The target is ADP-ribosylation/crystallin J1, possibly a single domain of it, with this sequence: MSSQPATTTLWRPTGPKELDLVRQSGWHAWPPRLPEQPIFYPVLNEDYAIRIARDWNVKHDGAGFVTRFEVESEFLSRYPVQQVGGRTILELWVPAEELDEFNAHIVGEIRLTHEFSHREAPVPEGEGPVAGEPAAGAPHT

The starting binder is an antibody Fv, numbered sequentially along its heavy (H:) and light (L:) chains, which leaves target residues unprefixed: VH: DVQLQESGPGLVKPSQSLSLTCSVTGYSNISSMVLSWIRQFPGNKLEWMGYIINKDHTYFNPSLKSRFSITRDTSKNQFFLKLNSVTTEDTATYYCTRIEGSFMAPIFWGQGTSVTVSS VL: DIQLTQTTSSLSASLGDRVTISCRASQDIKDKLNWYQQKPDGTVKLLIYYADNLQSGVPSRFTASGSGRDYSLAISNLEQEDIATYFCQQGKIIPLTFGGGTKLEIK

Computed backbone of the complex, before any changes:
């Protein structure tokens, strides 16, 4: 390819069930949302994704994972950045009805970058999960 | 800081439509705001009615889906509730709220507006 | 739908006491449980989000705990201003649902 569109890096903390569905897609797509959990939450900050995966996903799912993926920046301009709680807690709110289209604008593969289990170090003080926690594990329930 | 204020008629007749306005002040851009309507019946029971998110996607309590809508006007910084075919069972205090986070918390609440459905 | 049960509808306590208000969900809600205070004038405030995180501006005498299906709110060193009805609310799935409330009175 002699050129390609600009991309924005996004992260998503997730559990084993959702990760397995991403793996089954060939690392190309996020699975559909359950009707009762109609919003997909990618995040714009790796440290936030790490905290959720390490603290929330390990607690509730037995393991936590951080994924990283690229999306065409022009497409993402349709989603306002939601700042939740702290200054570095930045996320997008993607309606379930748009998730298929969102997946079609992922450039390259969804990559696993971090893995946590119930044996990892204690939760860092002062920066627990805050508003805007991604709905990890939601679609496979 | 963001403030939410409900307004509209306090009395509506059965079978008519209830229309309420939520005015947002202390902030400039409601296009990204997640707003929810919650009502409280006599006897204190709270019921989530629905929310509206970016690009006007709406999600409603199944008990109200066919009668209920939420819209917004970003030029006026206002959100609207419409509830059709009301009965006396729709008598309640209506709150507009801002939702935050994937834990879906109504973090900011308006003061509420009392609506009585009576002939 | 997820039902939330607050088995105690009313509590009476003295100034300086510690009280605990319980909330039980009909299924695992994975810490997506929030607590609210409604004053007698109808004003509602978020106290606790995500099971045990204290909302900004809420006194530290409010604490919370729980996971899975069972959650609790504790209020230490009760003050007159704590006269209110306390509600839990789950945010795991829509419809969002609330507990029936626990009214706290100070004698």
């Amino acid at each position: 390819m002699s050129s390609q569109p600009a991309t924005t890096t996004l992260w998503r903390p997730t559990g084993p069930k959702e990760l397995d569905l991403v793996r089954q897609s060939g690392w190309h797509a996020w699975p559909p949302r359950l009707p009762e959990q109609p919003i997909f939450y990618p995040v714009l900050n790796e440290d936030y994704a790490i905290r959720i995966a390490r603290d929330w996903n390990v607690k509730h799912d037995g393991a936590g994972f951080v994924t990283r993926f690229e999306v065409e920046s022009e497409f993402l301009s349709r989603y306002p950045v939601q700042q939740v709680g702290g200054r570095t807690i930045l996320e997008l709110w993607v309606p379930a009805e748009e998730l298929d289209e969102f997946n079609a604008h992922i450039v390259g593969e969804i990559r696993l970058t971090h893995e946590f289990s119930h044996r990892e170090a204690p939760v860092p003080e002062g920066e627990g999960p805050v508003a805007g926690e991604p709905a990890a594990g939601a679609p496979h329930t | 800081d963001v403030q939410l204020q409900e307004s509209g008629p306090g009395l509506v007749k059965p079978s008519q439509s209830l229309s309420l306005t939520c005015s947002v002040t202390g902030y400039s851009n409601i296009s990204s705001m997640v707003l929810s309507w919650i009502r409280q019946f006599p006897g204190n029971k709270l019921e989530w009615m629905g929310y509206i998110i970016n690009k006007d996607h709406t999600y409603f309590n199944p008990s109200l889906k066919s009668r209920f809508s939420i819209t917004r006007d970003t030029s006026k910084n206002q959100f609207f509730l419409k509830l059709n075919s009301v009965t006396t069972e729709d008598t309640a205090t209506y709150y507009c709220t801002r939702i935050e986070g994937s834990f879906m918390a109504p973090i900011f609440w308006g003061q509420g507006t009392s609506v009585t459905v009576s002939s | 739908d997820i039902q939330l049960t607050q088995t105690t509808s009313s509590l009476s306590a003295s100034l300086g006491d510690r009280v605990t208000i319980s909330c039980r969900a009909s299924q695992d809600i994975k810490d997506k449980l929030n607590w609210y205070q409604q004053k007698p004038d109808g004003t509602v405030k978020l106290l606790i989000y995500y099971a045990d995180n204290l909302q900004s501006g809420v006194p530290s005498r409010f604490t919370a705990s729980g996971s899975g299906r069972d959650y609790s709110l504790a209020i230490s060193n009760l003050e007159q201003e704590d006269i209110a009805t306390y509600f839990c609310q789950q945010g795991k799935i829509i419809p969002l649902t609330f507990g029936g409330g626990t009214k706290l009175e100070i004698k």

All structures and binding effects here are computed rather than measured, with each outcome judged by a model's score for the interface.

Q: What does S to D at position H:32 do to the starting design?

A: The score is about level, so the starting design remains the baseline. In CDR-H1, H:S32 rests against target P80 and makes a backbone hydrogen bond to Q82, and H:D32 does both as well. A main-chain bond depends little on the side chain, which probably explains why the added negative charge is tolerated without bringing a gain.

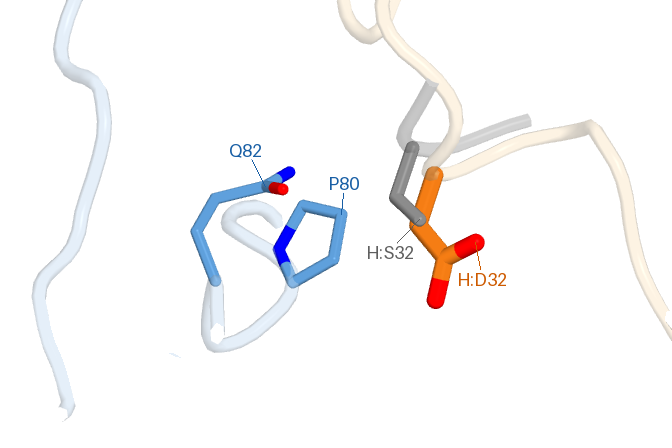
S to D at position H:32 near P80 and Q82, with the old side chain in gray, the new one in orange and target residues in blue. These views use one predicted model apiece and draw its polar contacts as dashes; the description keeps to bonds found in a majority of the models.

Q: How do F to Y at position H:103 and K to F at position L:32 fare together?

A: The pair is superior by the score, and both replacements enter the baseline. In CDR-H3, H:F103 has no consistent partner on the target, whereas H:Y103 lies against V84. In CDR-L1, L:K32 touches W56 and forms a salt bridge with E133; L:F32 gives up the bridge and stays against W56. A nonpolar side chain may be a better neighbour for tryptophan than a charged one, and the V84 contact may also help, but this trial cannot divide the credit.

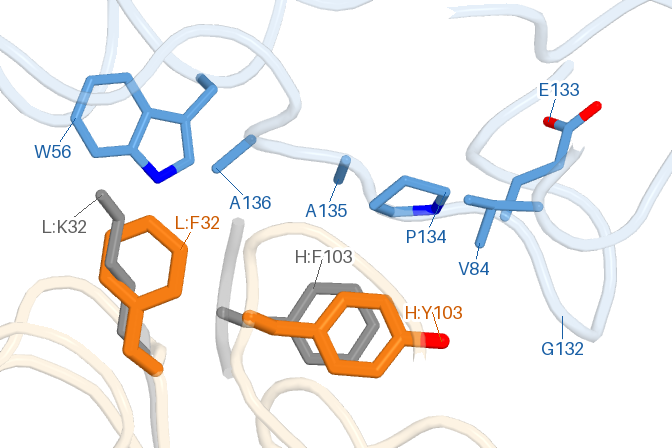
K to F at position L:32 and F to Y at position H:103, with target residues including W56, V84 and E133.

Q: What follows from N to H at position H:54?

A: By the score this design is superior, and it becomes the baseline. The CDR-H2 asparagine contacts only P80 in the preceding model, while the histidine reaches Y79, P80 and W93. Flat rings fit well against proline and aromatic side chains, so the likely benefit is broader contact with this patch. The gain comes despite three losses elsewhere: the H:I53 contact with I39, the H:Y59 hydrogen bond to E97, and the L:K92 backbone hydrogen bond to Q37.

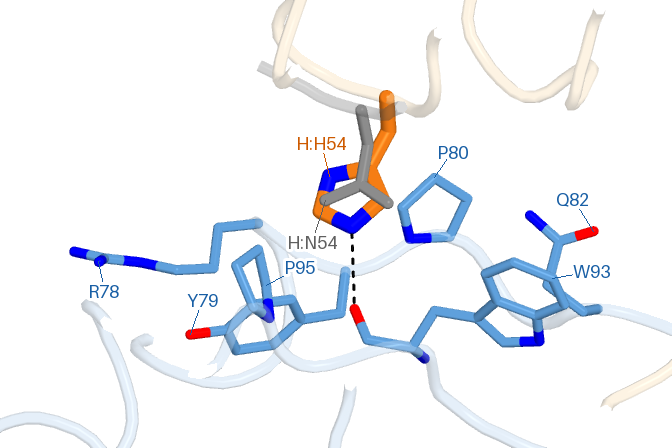
N to H at position H:54, with target residues including Y79, P80 and W93.

Q: What happens with Y to F at position H:103?

A: The score is essentially unchanged, and the baseline keeps its tyrosine. Either ring lies against V84. Elsewhere, H:Y59 picks up I39 and H:S102 forms a hydrogen bond to E91. Since the hydroxyl is dispensable here, the earlier gain from the pair may owe more to K to F at position L:32, although that replacement is never tested alone.

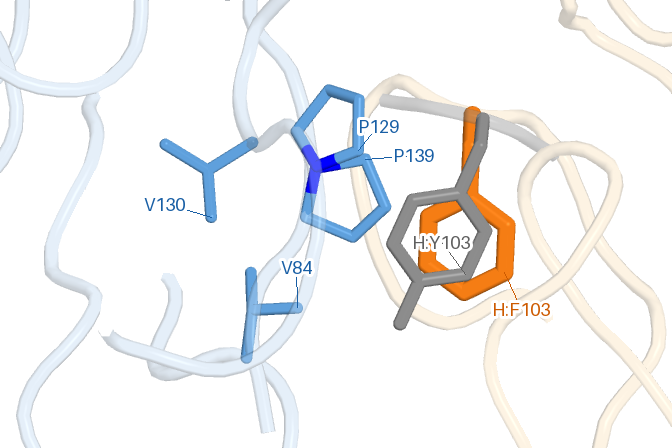
Y to F at position H:103, shown with target V84, P129, V130 and P139.

Q: What is the effect of G to P at position H:101 combined with N to S at position L:53?

A: This variant is far inferior by the score and is discarded. In the baseline, H:G101 in CDR-H3 just grazes V84, E91 and W93, and L:N53 in CDR-L2 has no regular target contact. The variant cannot be placed on the target with confidence, so its contacts are unknown. Proline adds bulk, removes a backbone NH and forbids many conformations open to glycine, so it could distort the loop or crowd the target. This trial alone does not separate the two replacements.

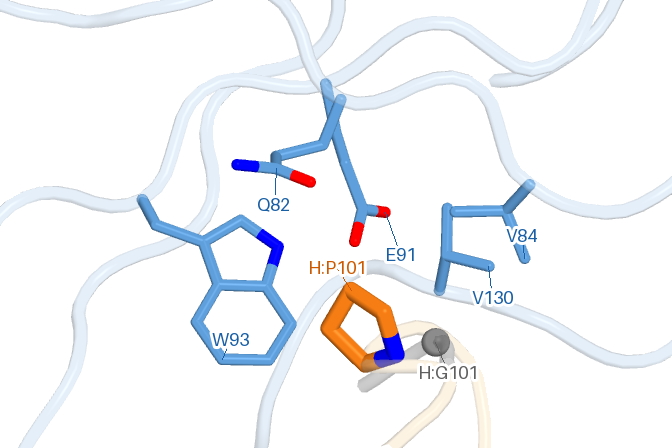
G to P at position H:101, with the variant overlaid on the earlier design's pose near target V84, E91 and W93.

Q: How does I to N at position L:93 compare with the baseline?

A: The two are about even by the score, and the isoleucine stays. In CDR-L3, L:I93 leans on E36 and Q37. The asparagine retains the E36 contact and forms a hydrogen bond to Q37, while H:Y59 gains contact with I39. This polar stretch of target loop seems to accept either nonpolar contact or hydrogen bonding, with no clear preference.

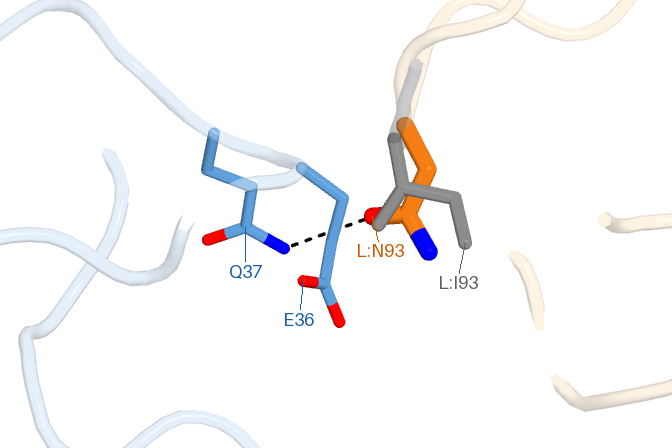
I to N at position L:93 beside target E36 and Q37.

Q: What does N to S at position L:53 do by itself?

A: It makes no real difference to the score, so the baseline stands. Neither side chain engages the target consistently. Elsewhere, L:Y50 loses its hydrogen bond to W56, H:Y59 gains I39, and the L:K92 backbone bonds to Q37. Because the serine is tolerated alone, the proline at H:101 is the probable cause of the large drop when the two are combined.

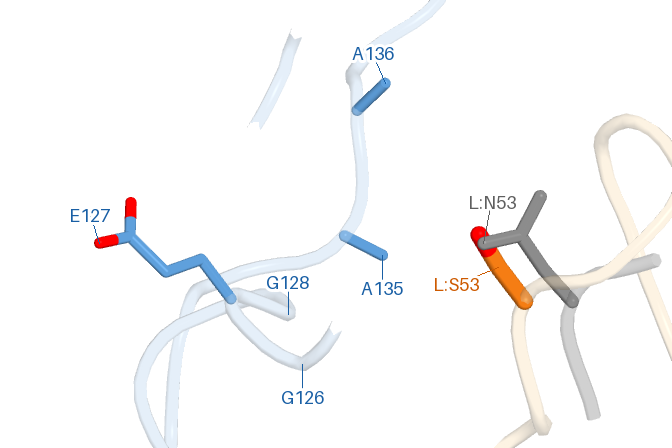
N to S at position L:53, with target residues including G126, E127 and G128.

Q: What comes of Y to F at position L:49?

A: The result is comparable by the score, and the replacement is not kept. This framework residue makes no lasting target contact with either ring, so removing the hydroxyl has little to disturb. H:Y59 again meets I39, and L:K30 forms a salt bridge with D61. Such contacts can evidently appear in the models without a noticeable benefit.

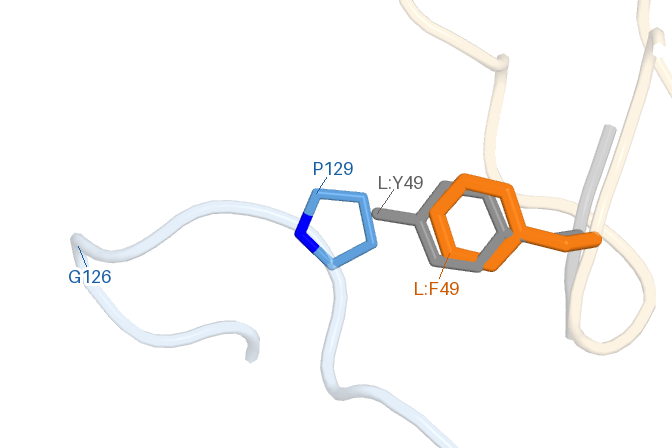
Y to F at position L:49, shown with target G126 and P129.

Q: How does the design respond to H to L at position H:54?

A: It is far inferior by the score, and the histidine is retained. Leucine still touches Y79 and W93 but exchanges P80 for P95. Around it, H:S32 loses its backbone bond to Q82, H:Y51 loses I39, and H:I53 leaves W93 for I39 and P95. H:Y59 regains its hydrogen bond to E97. The branched side chain appears to seat differently from a flat ring and unsettle its neighbours, which suggests that hydrophobicity alone is not enough here.

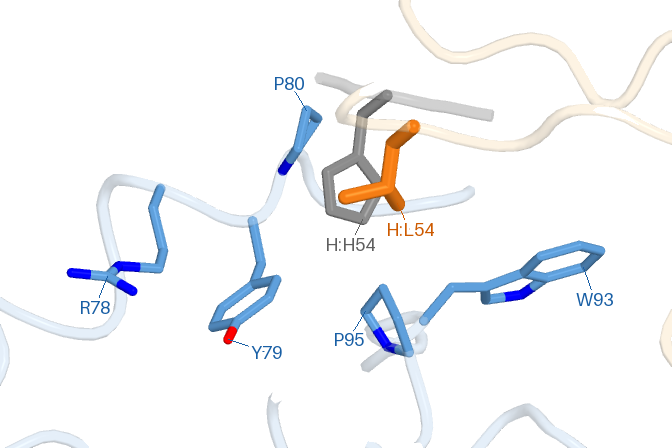
H to L at position H:54 among target R78, Y79, P80, W93 and P95.

Q: What results from K to Y at position H:55 together with Y to R at position H:59?

A: The score rates this pair far inferior, and neither replacement is carried forward. In the baseline's CDR-H2, H:K55 sits near the similarly charged R78 and H:Y59 rests on P38. Neither new residue holds a target contact, and the binder shifts position. Also lost are the H:Y51 contact with I39 and the hydrogen bonds from H:H57 to E97 and from H:E100 to the G85 backbone. Removing a possible charge repulsion might seem helpful, but any benefit is hidden here. Losing the ring against P38 is a plausible cause, though neither replacement is isolated.

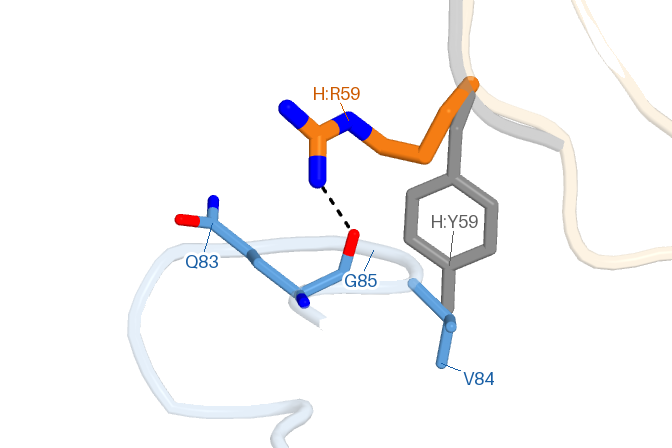
Y to R at position H:59, with the old binder overlaid on the new pose and target Q83, V84 and G85 drawn.

Q: What does F to I at position L:32 change?

A: The score hardly moves, and phenylalanine remains in the baseline. In this comparison L:F32 touches W56 and E133, while isoleucine only brushes W56. The H:Y59 contact with I39 and the L:K30 salt bridge with D61 appear once more. An aromatic ring therefore seems unnecessary at L:32. If replacing the original lysine helps, the reason may lie more in losing its charge than in ring stacking.

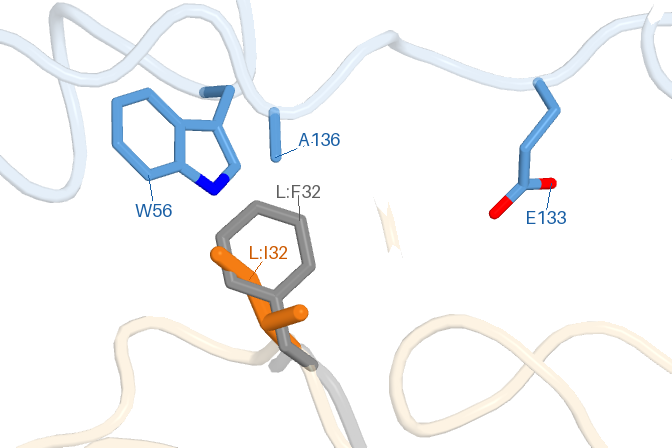
F to I at position L:32, shown with target W56, E133 and A136.

Q: Where does Y to M at position L:50 leave the design?

A: It is superior by the score, and methionine joins the baseline. The CDR-L2 tyrosine makes a hydrogen bond to W56 and touches both W56 and P129; methionine instead lies against G132. Elsewhere, H:Y59 gains I39, H:S102 bonds to E91, and L:K30 pairs with D61. Each of those three also occurs in trials with no gain, so the contacts do not fully explain the result. A slimmer, flexible side chain may fit better beside the loop near the end of the target sequence.

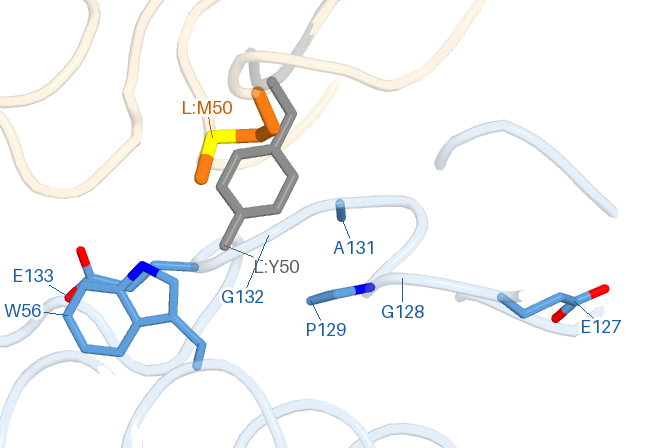
Y to M at position L:50, with target residues including W56, P129 and G132.

Q: How do H to F at position H:54 and E to N at position H:100 perform as a pair?

A: They are on a par with the baseline by the score, and neither is adopted. H:H54 contacts P80 and W93 in the current model, and phenylalanine covers both along with Y79. In CDR-H3, H:N100 keeps the glutamate's contact with V84 but lacks its hydrogen bond to the G85 backbone. Opposing effects could be cancelling. Still, the result fits a preference for a flat ring at H:54, since histidine and phenylalanine both keep the P80 contact that leucine loses.

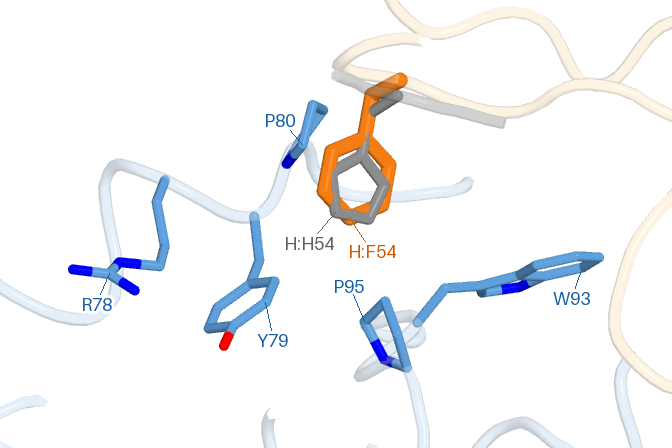
H to F at position H:54, with target residues including Y79, P80 and W93.

Q: What happens on making I to E at position L:94?

A: The score stays much the same, as does the baseline. In CDR-L3, L:I94 makes a backbone-to-backbone hydrogen bond with E36 and touches E36 and P38. Glutamate preserves the bond and the P38 contact but no longer nestles against E36. The main chain probably supplies much of this position's value, which would explain why an acidic side chain is tolerated so near an acidic target residue.

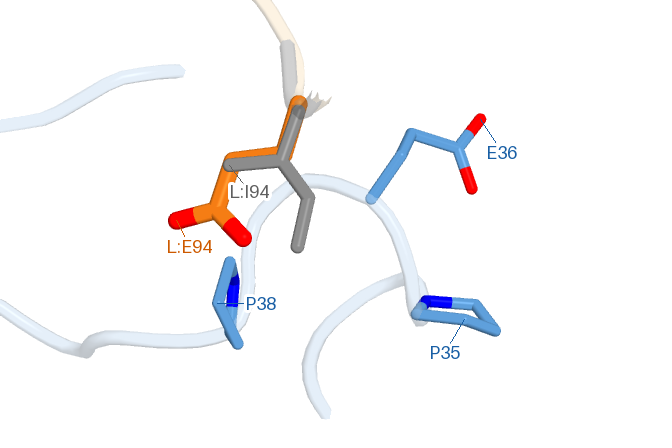
I to E at position L:94 beside target P35, E36 and P38.

Q: What is the outcome of S to G at position H:32 with Y to F at position H:103?

A: By the score it is roughly a tie, and both replacements are set aside. Glycine loses the P80 contact but keeps the backbone bond to Q82, and H:F103 touches V84 and A131 just as the tyrosine does. Elsewhere, H:H57 gains a contact with E97, H:K55 no longer touches R78, and the L:K30 salt bridge with D61 disappears. The result again suggests that H:32 works mainly through its backbone and that H:103 needs no hydroxyl.

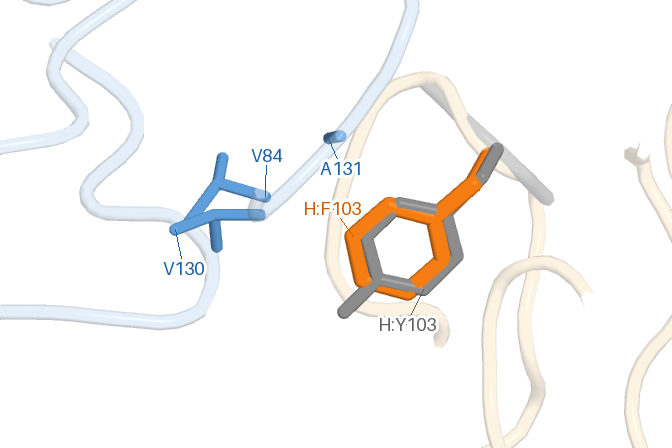
Y to F at position H:103, shown with target V84, V130 and A131.

The best design overall carries N to H at position H:54, F to Y at position H:103, K to F at position L:32 and Y to M at position L:50. It is far superior to the start by the score, and its interface is predicted with confidence.

Its sequence is: VH: DVQLQESGPGLVKPSQSLSLTCSVTGYSNISSMVLSWIRQFPGNKLEWMGYIIHKDHTYFNPSLKSRFSITRDTSKNQFFLKLNSVTTEDTATYYCTRIEGSYMAPIFWGQGTSVTVSS VL: DIQLTQTTSSLSASLGDRVTISCRASQDIKDFLNWYQQKPDGTVKLLIYMADNLQSGVPSRFTASGSGRDYSLAISNLEQEDIATYFCQQGKIIPLTFGGGTKLEIK

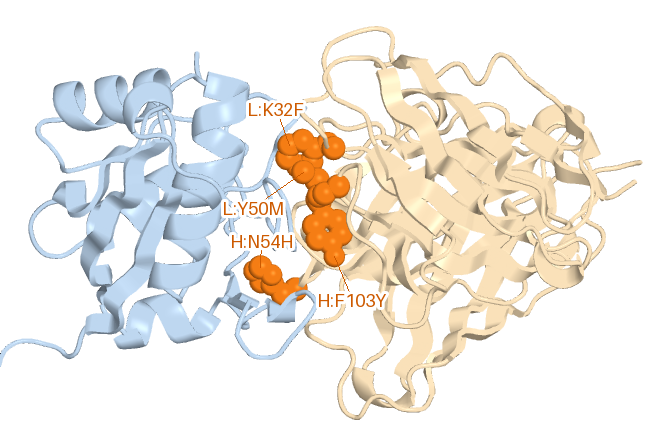
The whole final complex, with the target in pale blue, the binder in pale orange and side chains that differ from the start as orange spheres.

Q: What does this target want from a binder?

A: The predictions favor a flat ring at H:54 against P80 and W93, with histidine the best supported choice. H:V34, H:I53 and H:M104 add nonpolar contact with W93, while H:Y51 and H:Y59 cover I39 and P38. In CDR-H3, they favor keeping glycine at H:101 and accept either tyrosine or phenylalanine at H:103 against V84. On the light chain, they favor methionine over tyrosine at L:50 and, less certainly, a nonpolar residue at L:32 beside W56.

The modelled polar contacts include H:H57 with E97 and E98, H:S102 with E91, L:K30 with W56 and D61, and L:D31 with K59 and H60, although no trial replaces these residues. H:32 and L:94 bond through their backbones and tolerate the side chains tried, and L:49, L:53 and L:93 also show some freedom. The predictions argue against leucine at H:54, against tyrosine at H:55 combined with arginine at H:59, and, by inference, against proline at H:101.